User: Which surface of this Micrococcales methyltransferase does the minibinder cover?

Target: MTEYATIAMDPPWWEKGGGRIKRGADRHYGLVKTPDLPAVIYGSGVFKPAADCHLYVWATANHLPDALWLIGTLGFRYVTNAVWVKDGNQGLGQYFRMRHEHLLLAVRGKGYNVKTGTRNLPSVFNAPRTKHSRKPQEAYDLIEARTHGPRLEMFAREAREGWDAWGNEAPE

Starting binder: SELERLLEEAMKNPERAERRFRELYKGDKIVRKAADYMASITDEREKAFVLIAMVYYLLRRYGPEAVAEVASQ

A model of the two together, with the target as the first chain:
Amino acid sequence: MTEYATIAMDPPWWEKGGGRIKRGADRHYGLVKTPDLPAVIYGSGVFKPAADCHLYVWATANHLPDALWLIGTLGFRYVTNAVWVKDGNQGLGQYFRMRHEHLLLAVRGKGYNVKTGTRNLPSVFNAPRTKHSRKPQEAYDLIEARTHGPRLEMFAREAREGWDAWGNEAPE
Amino acid sequence: SELERLLEEAMKNPERAERRFRELYKGDKIVRKAADYMASITDEREKAFVLIAMVYYLLRRYGPEAVAEVASQ
Repeated sequence: MTEYATIAMDPPWWEKGGGRIKRGADRHYGLVKTPDLPAVIYGSGVFKPAADCHLYVWATANHLPDALWLIGTLGFRYVTNAVWVKDGNQGLGQYFRMRHEHLLLAVRGKGYNVKTGTRNLPSVFNAPRTKHSRKPQEAYDLIEARTHGPRLEMFAREAREGWDAWGNEAPE
Repeated sequence: SELERLLEEAMKNPERAERRFRELYKGDKIVRKAADYMASITDEREKAFVLIAMVYYLLRRYGPEAVAEVASQ
């Protein structure tokens, strides 16, 4: 049974008008209302953080309060964040045209159990917009530069070398 | 509140609460897998986080009577 030193997730935040979306054979992780996310995560069968664990949570600006709440309910301490600035056209938004996403860092146990010489990693990075809510390789490079394995990505949309994945291959 | 009281009751014996989750809601995959995870945990704080999440899940999915059933004898 793998206990992970690093976990990343891109929760399928519920949005007005988003609805429930079933994709392919009986998937269980379409859009999820925030209060249900802890149970979905604990009920995944794979969310097993090690005693010392980094948790990275993606959130758009409008879901920052949800992400902070989720971090706390999973027993992690929020520490800081990095920002992906998207190259290209401005996105959607009711108040601002959004061009960024937050990668929140939370820890449990010894948060400084990281690779040597990684305190100078940037808190803002540019990368092109991606297709279908995928996250840029630059973000995984940042996480991998400082963290130890084993690594888990929850709500993953694709397999990735060096990471166990849950999401596209959710338990049947 | 009533939810807080029921949660405190369940927290007095997390192993019993975990068995009740499993017994009463074994048809729910989230419940089964979260109960399995909870049973594997030895740290009391970590158990508490899972228990809180499951109580809230039961409340939202099945209503307040479900929470009372899990907390009761």

Advisor: Its third and fourth helices cover a target helix bearing P35, D36, P38, A39, Y42 and G43, and reach the target's loop residues K48 and G75 and strand residue R108. All structures and binding changes here are computed, with no measurement to confirm them.

User: What does mutating the binder to Y37R/E46Q do?

Advisor: It is predicted to weaken binding sharply. Binder Y37 rests against target Y42 and K48, and E46 forms a salt bridge with target R108. The candidate has no reliable pose, but arginine beside a lysine is plausibly unfavorable.

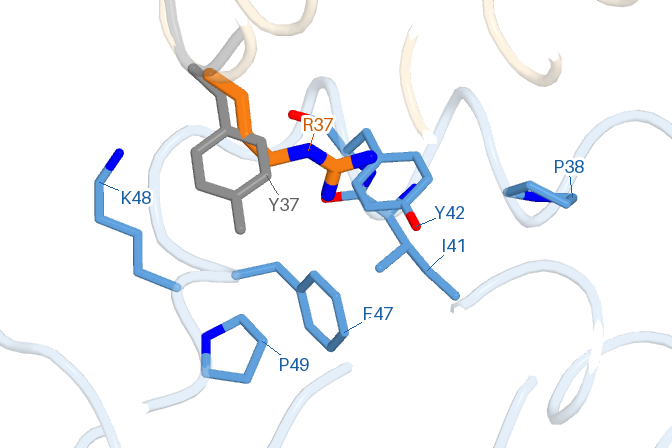
Y37R overlaid on the starting pose near target Y42 and K48, with the old side chain gray, the new orange and target residues blue. Here and below, any dashes link polar atoms that lie close in one sampled model; a bond that most other predictions lack is treated as absent in the text.

User: And F49Q/Y56L?

Advisor: The modelled interface deteriorates greatly. Binder F49 lies against target G75, whereas glutamine only grazes that area; position 56 has no stable contact either way. Glycine leaves backbone exposed, which probably suits a flat ring better than a flexible amide.

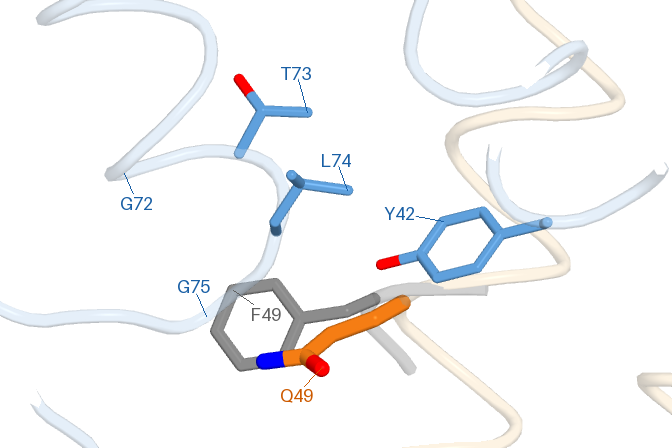
F49Q beside target Y42, L74 and G75.

User: How about Y37I/Y57V?

Advisor: Binding is far less likely, by the model. The binder's tyrosines cover target Y42 and K48 (Y37) and A39 (Y57). No dependable pose emerges; shorter, branched side chains may fail to span those gaps.

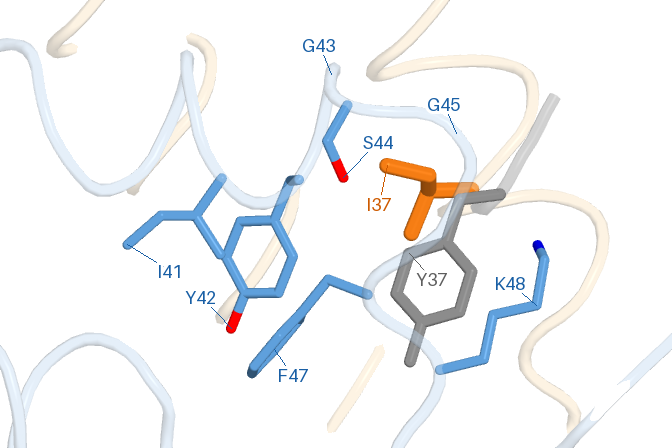
Y37I overlaid on the starting pose near target Y42 and K48.

User: What about Y37V/F49S?

Advisor: Predicted binding weakens severely. The binder gives up the rings facing target Y42, K48 and G75, and its placement becomes uncertain. Lost packing surface is a likely cause, though the mutations cannot be separated.

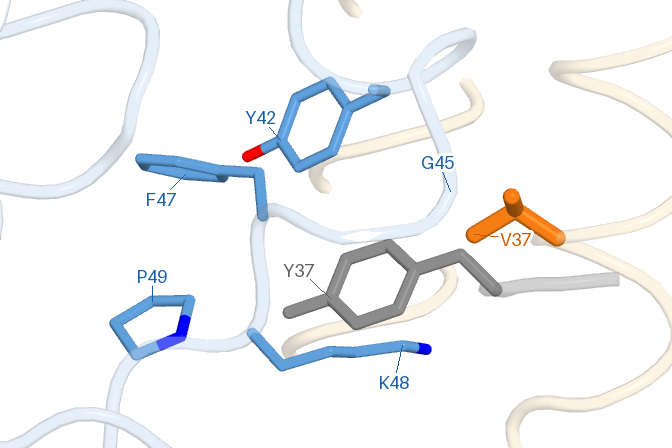
Y37V near target Y42, F47 and K48.

User: What happens with A53R/R60F?

Advisor: The modelled interface becomes much worse, with no trustworthy pose. Binder A53 fits against target P38 and Y42, where arginine may be too bulky. Binder R60 pairs with target D36, a salt bridge that phenylalanine cannot make.

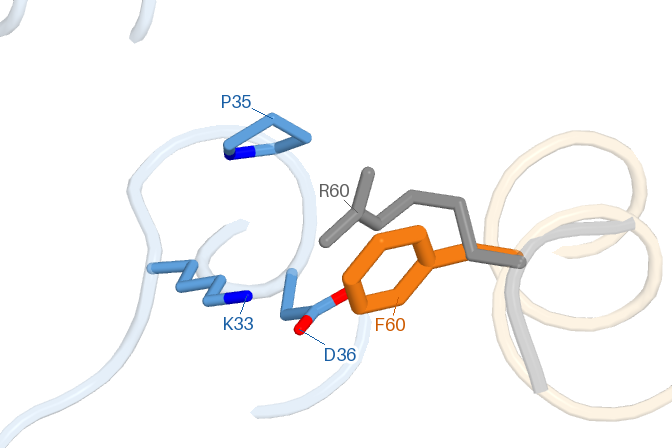
R60F overlaid on the starting pose near target K33, P35 and D36.

User: And A34V/E46Q?

Advisor: This is predicted to strengthen binding, and it becomes the current lead. Binder position 34 shifts its contact from target Y42 to A39, and Q46 hydrogen-bonds to target R108 in place of the salt bridge. Binder Y37 gains a hydrogen bond to the backbone of target F47, while binder Y56 and Y57 reach target W69 and D36, respectively. Valine's extra bulk may seat the helices better, but either mutation could be responsible.

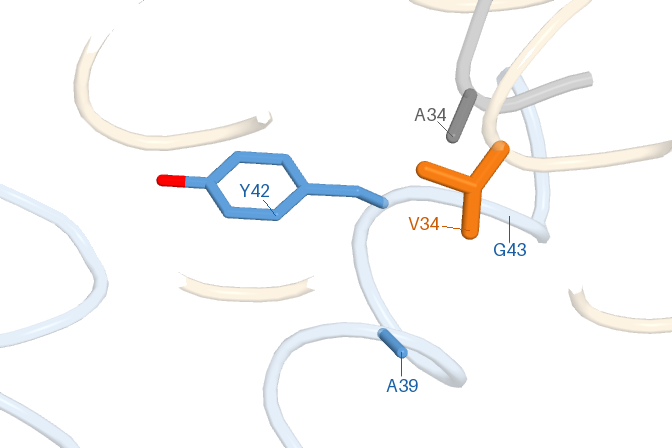
A34V beside target A39, Y42 and G43.

User: What does Y56K/Y57F do to that lead?

Advisor: The modelled interface deteriorates markedly. Binder K56 loses the tyrosine's contact with target W69. F57 still touches target D36 and A39, but binder R60 no longer packs against D36. Losing the ring beside the tryptophan may matter, as may the missing hydroxyl at 57.

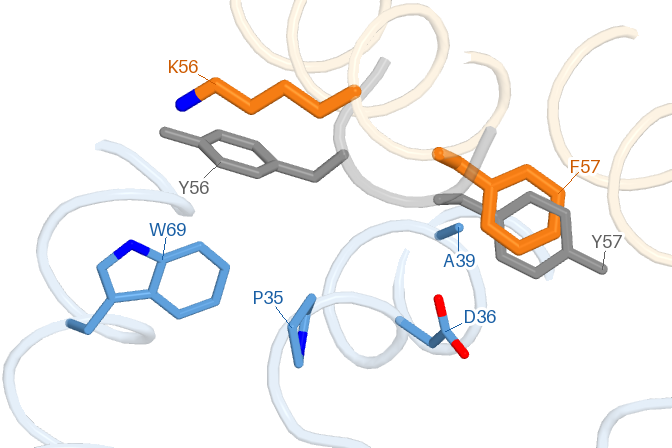
Y56K/Y57F near target D36, A39 and W69.

User: How does F49M/V50M fare?

Advisor: By the model, it is much less likely to bind. Binder F49 and V50 sit on target G75 and Y42, and the methionine version finds no convincing pose. Both remain hydrophobic, so shape probably matters here too.

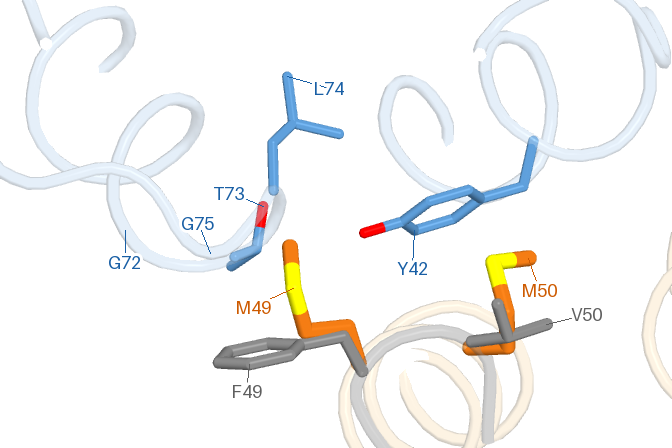
F49M/V50M overlaid on the lead's pose near target Y42 and G75.

User: What about the charge reversals K33E/R45E?

Advisor: They are predicted to weaken binding greatly. Binder position 33 touches target G43 before and after. Binder R45 sits near the like-charged target R108, yet glutamate there makes no lasting contact. The contacts do not explain this loss.

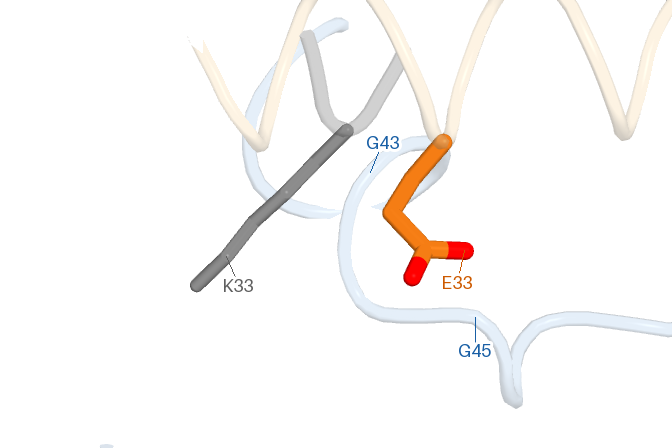
K33E beside target G43 and G45.

User: And Y37L/Q46H?

Advisor: The modelled interface suffers badly, and the pose is unresolved. In the lead, binder Y37 touches target Y42, G45 and K48 and bonds to the F47 backbone, while Q46 bonds to target R108. Leucine lacks both ring and hydroxyl, and histidine may not reproduce the amide's geometry.

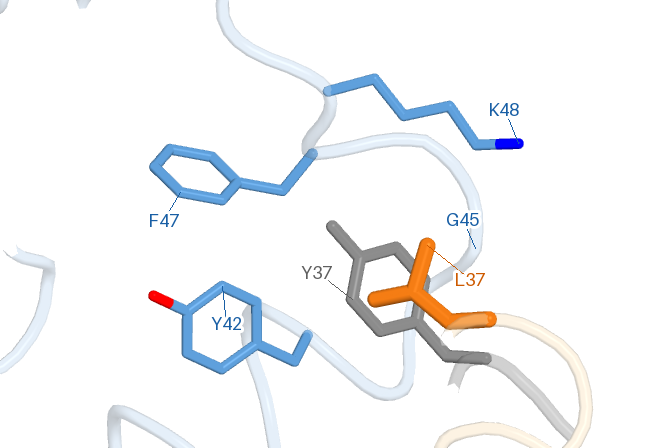
Y37L near target Y42, G45, F47 and K48.

User: What comes of I30M/Y37F?

Advisor: Predicted binding is essentially unchanged, so the current lead stays. Binder M30 adds target V40 to the existing A39 contact. F37 keeps the packing on target Y42, G45 and K48 without the backbone hydrogen bond. The ring thus seems more important than the hydroxyl, although M30 could be offsetting a loss.

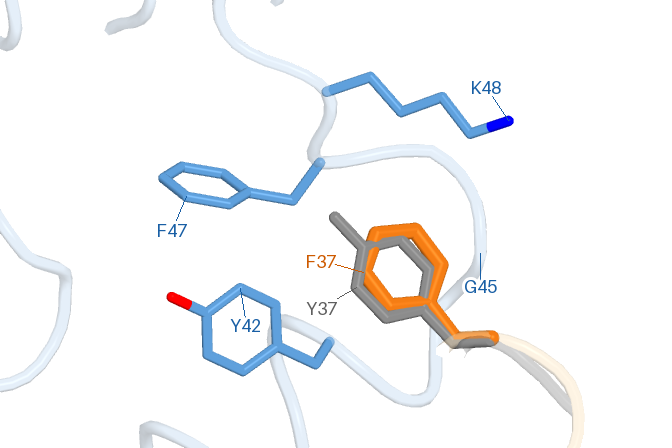
Y37F beside target Y42, G45, F47 and K48.

User: And I30L/V34A?

Advisor: The model makes binding far less likely. Binder L30 reaches target A39 and V40, but A34 gives up valine's contact with A39 and merely brushes target G43. Binder Y57 and R60 also lose packing against target D36. The smaller alanine may leave the interface underfilled.

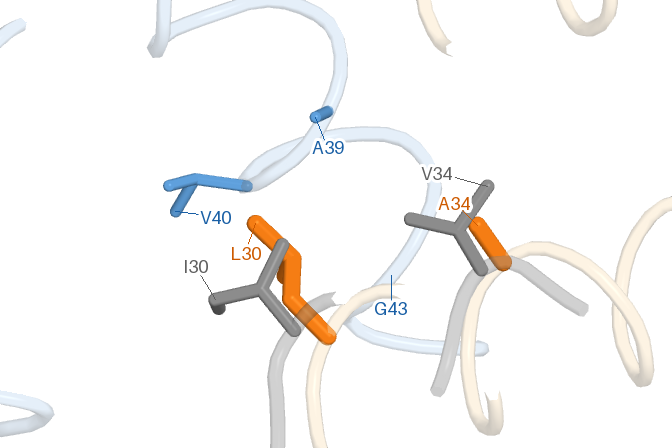
I30L/V34A near target A39, V40 and G43.

User: What does R45P/Y57R do?

Advisor: It is predicted to weaken binding drastically, leaving no reliable pose. Replacing binder R45 removes a like charge near target R108, but proline can disrupt a helix. Arginine at 57 also removes the ring lying on target D36 and A39.

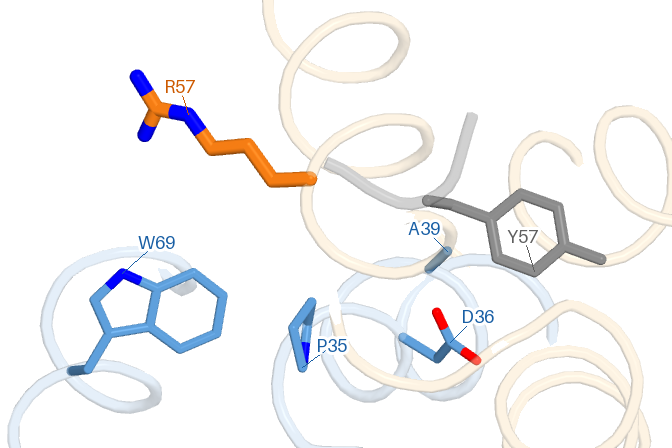
Y57R overlaid on the lead's pose near target D36 and A39.

User: How about I30L/Q46N?

Advisor: The modelled interface improves, making this the current lead. Binder L30 touches target V40 as well as A39, and the shorter N46 keeps the hydrogen bond to target R108. Binder F49 extends to target L74, and Y56 to target T73. Broader packing may help, though the I30M/Y37F candidate gains these contacts without improving. Since leucine is accommodated here, V34A looks the likelier culprit in I30L/V34A.

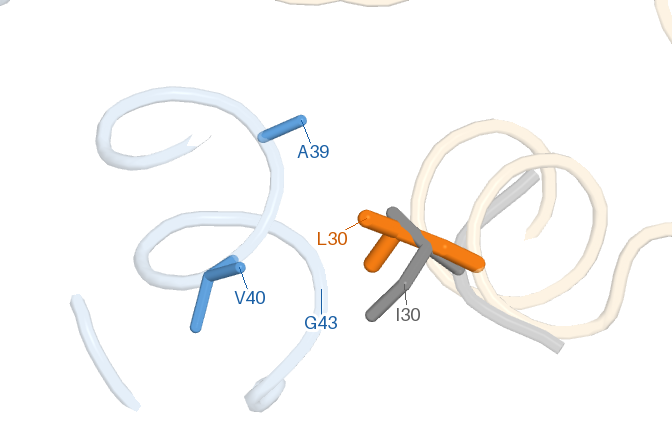
I30L beside target A39, V40 and G43.

User: And V34A/Y56H on this lead?

Advisor: Predicted binding drops steeply, and no pose is dependable. Binder V34 covers target A39, and Y56 covers target W69 and T73. Both replacements are smaller, which plausibly loosens the packing at both sites.

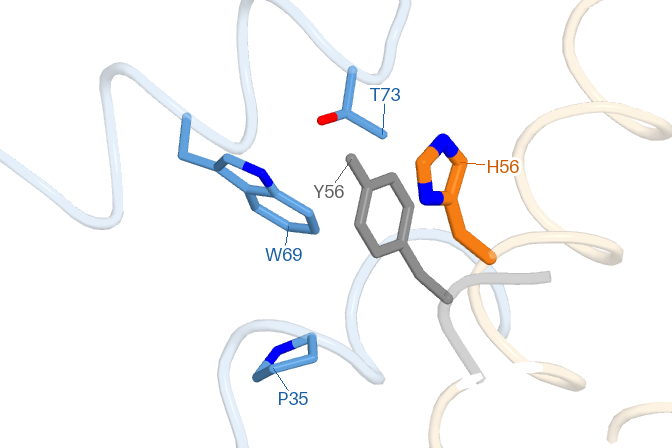
Y56H near target P35, W69 and T73.

User: What about N46H/F49R?

Advisor: This candidate is less likely to bind, by the model. Binder H46 leans on target Y42 instead of bonding to R108. R49 keeps target G75 but loses L74, and its charge probably suits that nonpolar patch poorly.

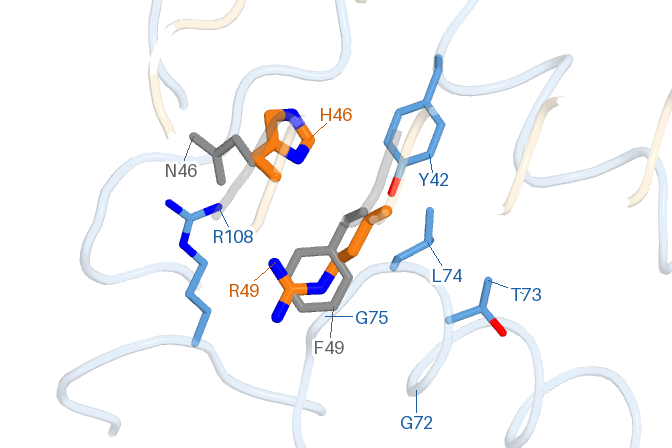
N46H/F49R near target Y42, L74, G75 and R108.

User: And S40A/Y57F?

Advisor: The modelled interface deteriorates considerably. Binder S40 only skims target K48, and alanine makes no consistent contact. Binder F57 keeps target A39 but loses D36. Both Y57F candidates fare poorly, hinting that the hydroxyl matters near the aspartate, though neither isolates it.

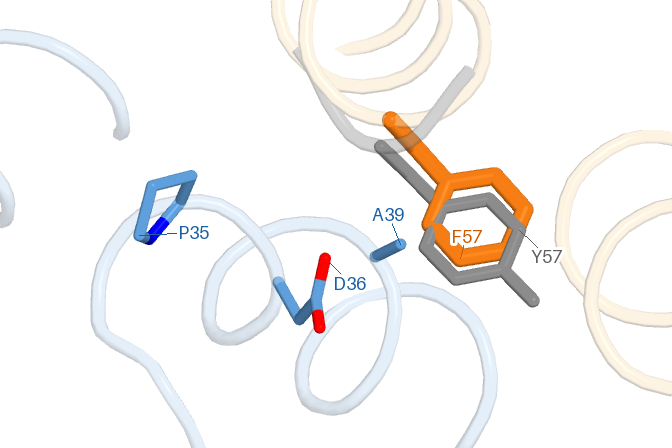
Y57F beside target P35, D36 and A39.

User: Which design comes out best, and what does this target want?

Advisor: The best carries I30L/A34V/E46N relative to the start. It has a confidently modelled interface and is predicted to bind much more strongly.

Final binder: SELERLLEEAMKNPERAERRFRELYKGDKLVRKVADYMASITDERNKAFVLIAMVYYLLRRYGPEAVAEVASQ

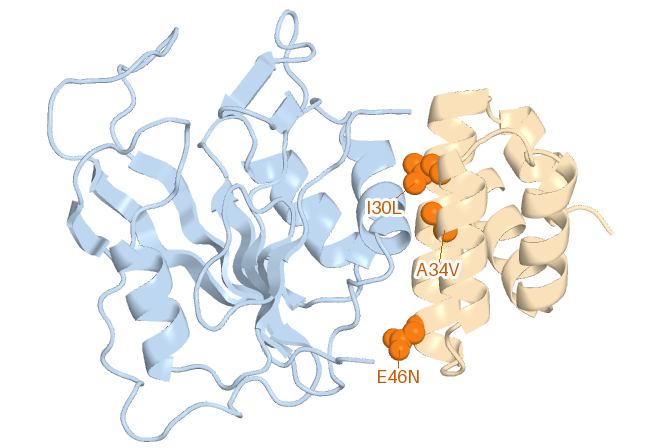
The final complex, with the target pale blue, the binder pale orange and side chains differing from the start as orange spheres.

The predictions favor aromatic rings at binder positions 37, 49, 56 and 57: tyrosine or phenylalanine at 37 against target Y42 and K48, phenylalanine at 49 over target L74 and G75, tyrosine at 56 on target W69 and T73, and tyrosine at 57 on target D36 and A39. They also favor leucine at binder 30 and valine at 34 around target A39, and a neutral amide at 46 for target R108. Binder V50 and the small A53 against target Y42, and R60 paired with target D36, appear worth keeping.

They disfavor replacing those rings with aliphatic, polar or charged side chains, shrinking binder 34, putting histidine at 46 or proline at 45, and reversing the charges at 33 and 45 together. Because the mutations come in pairs, each single-position preference remains an inference.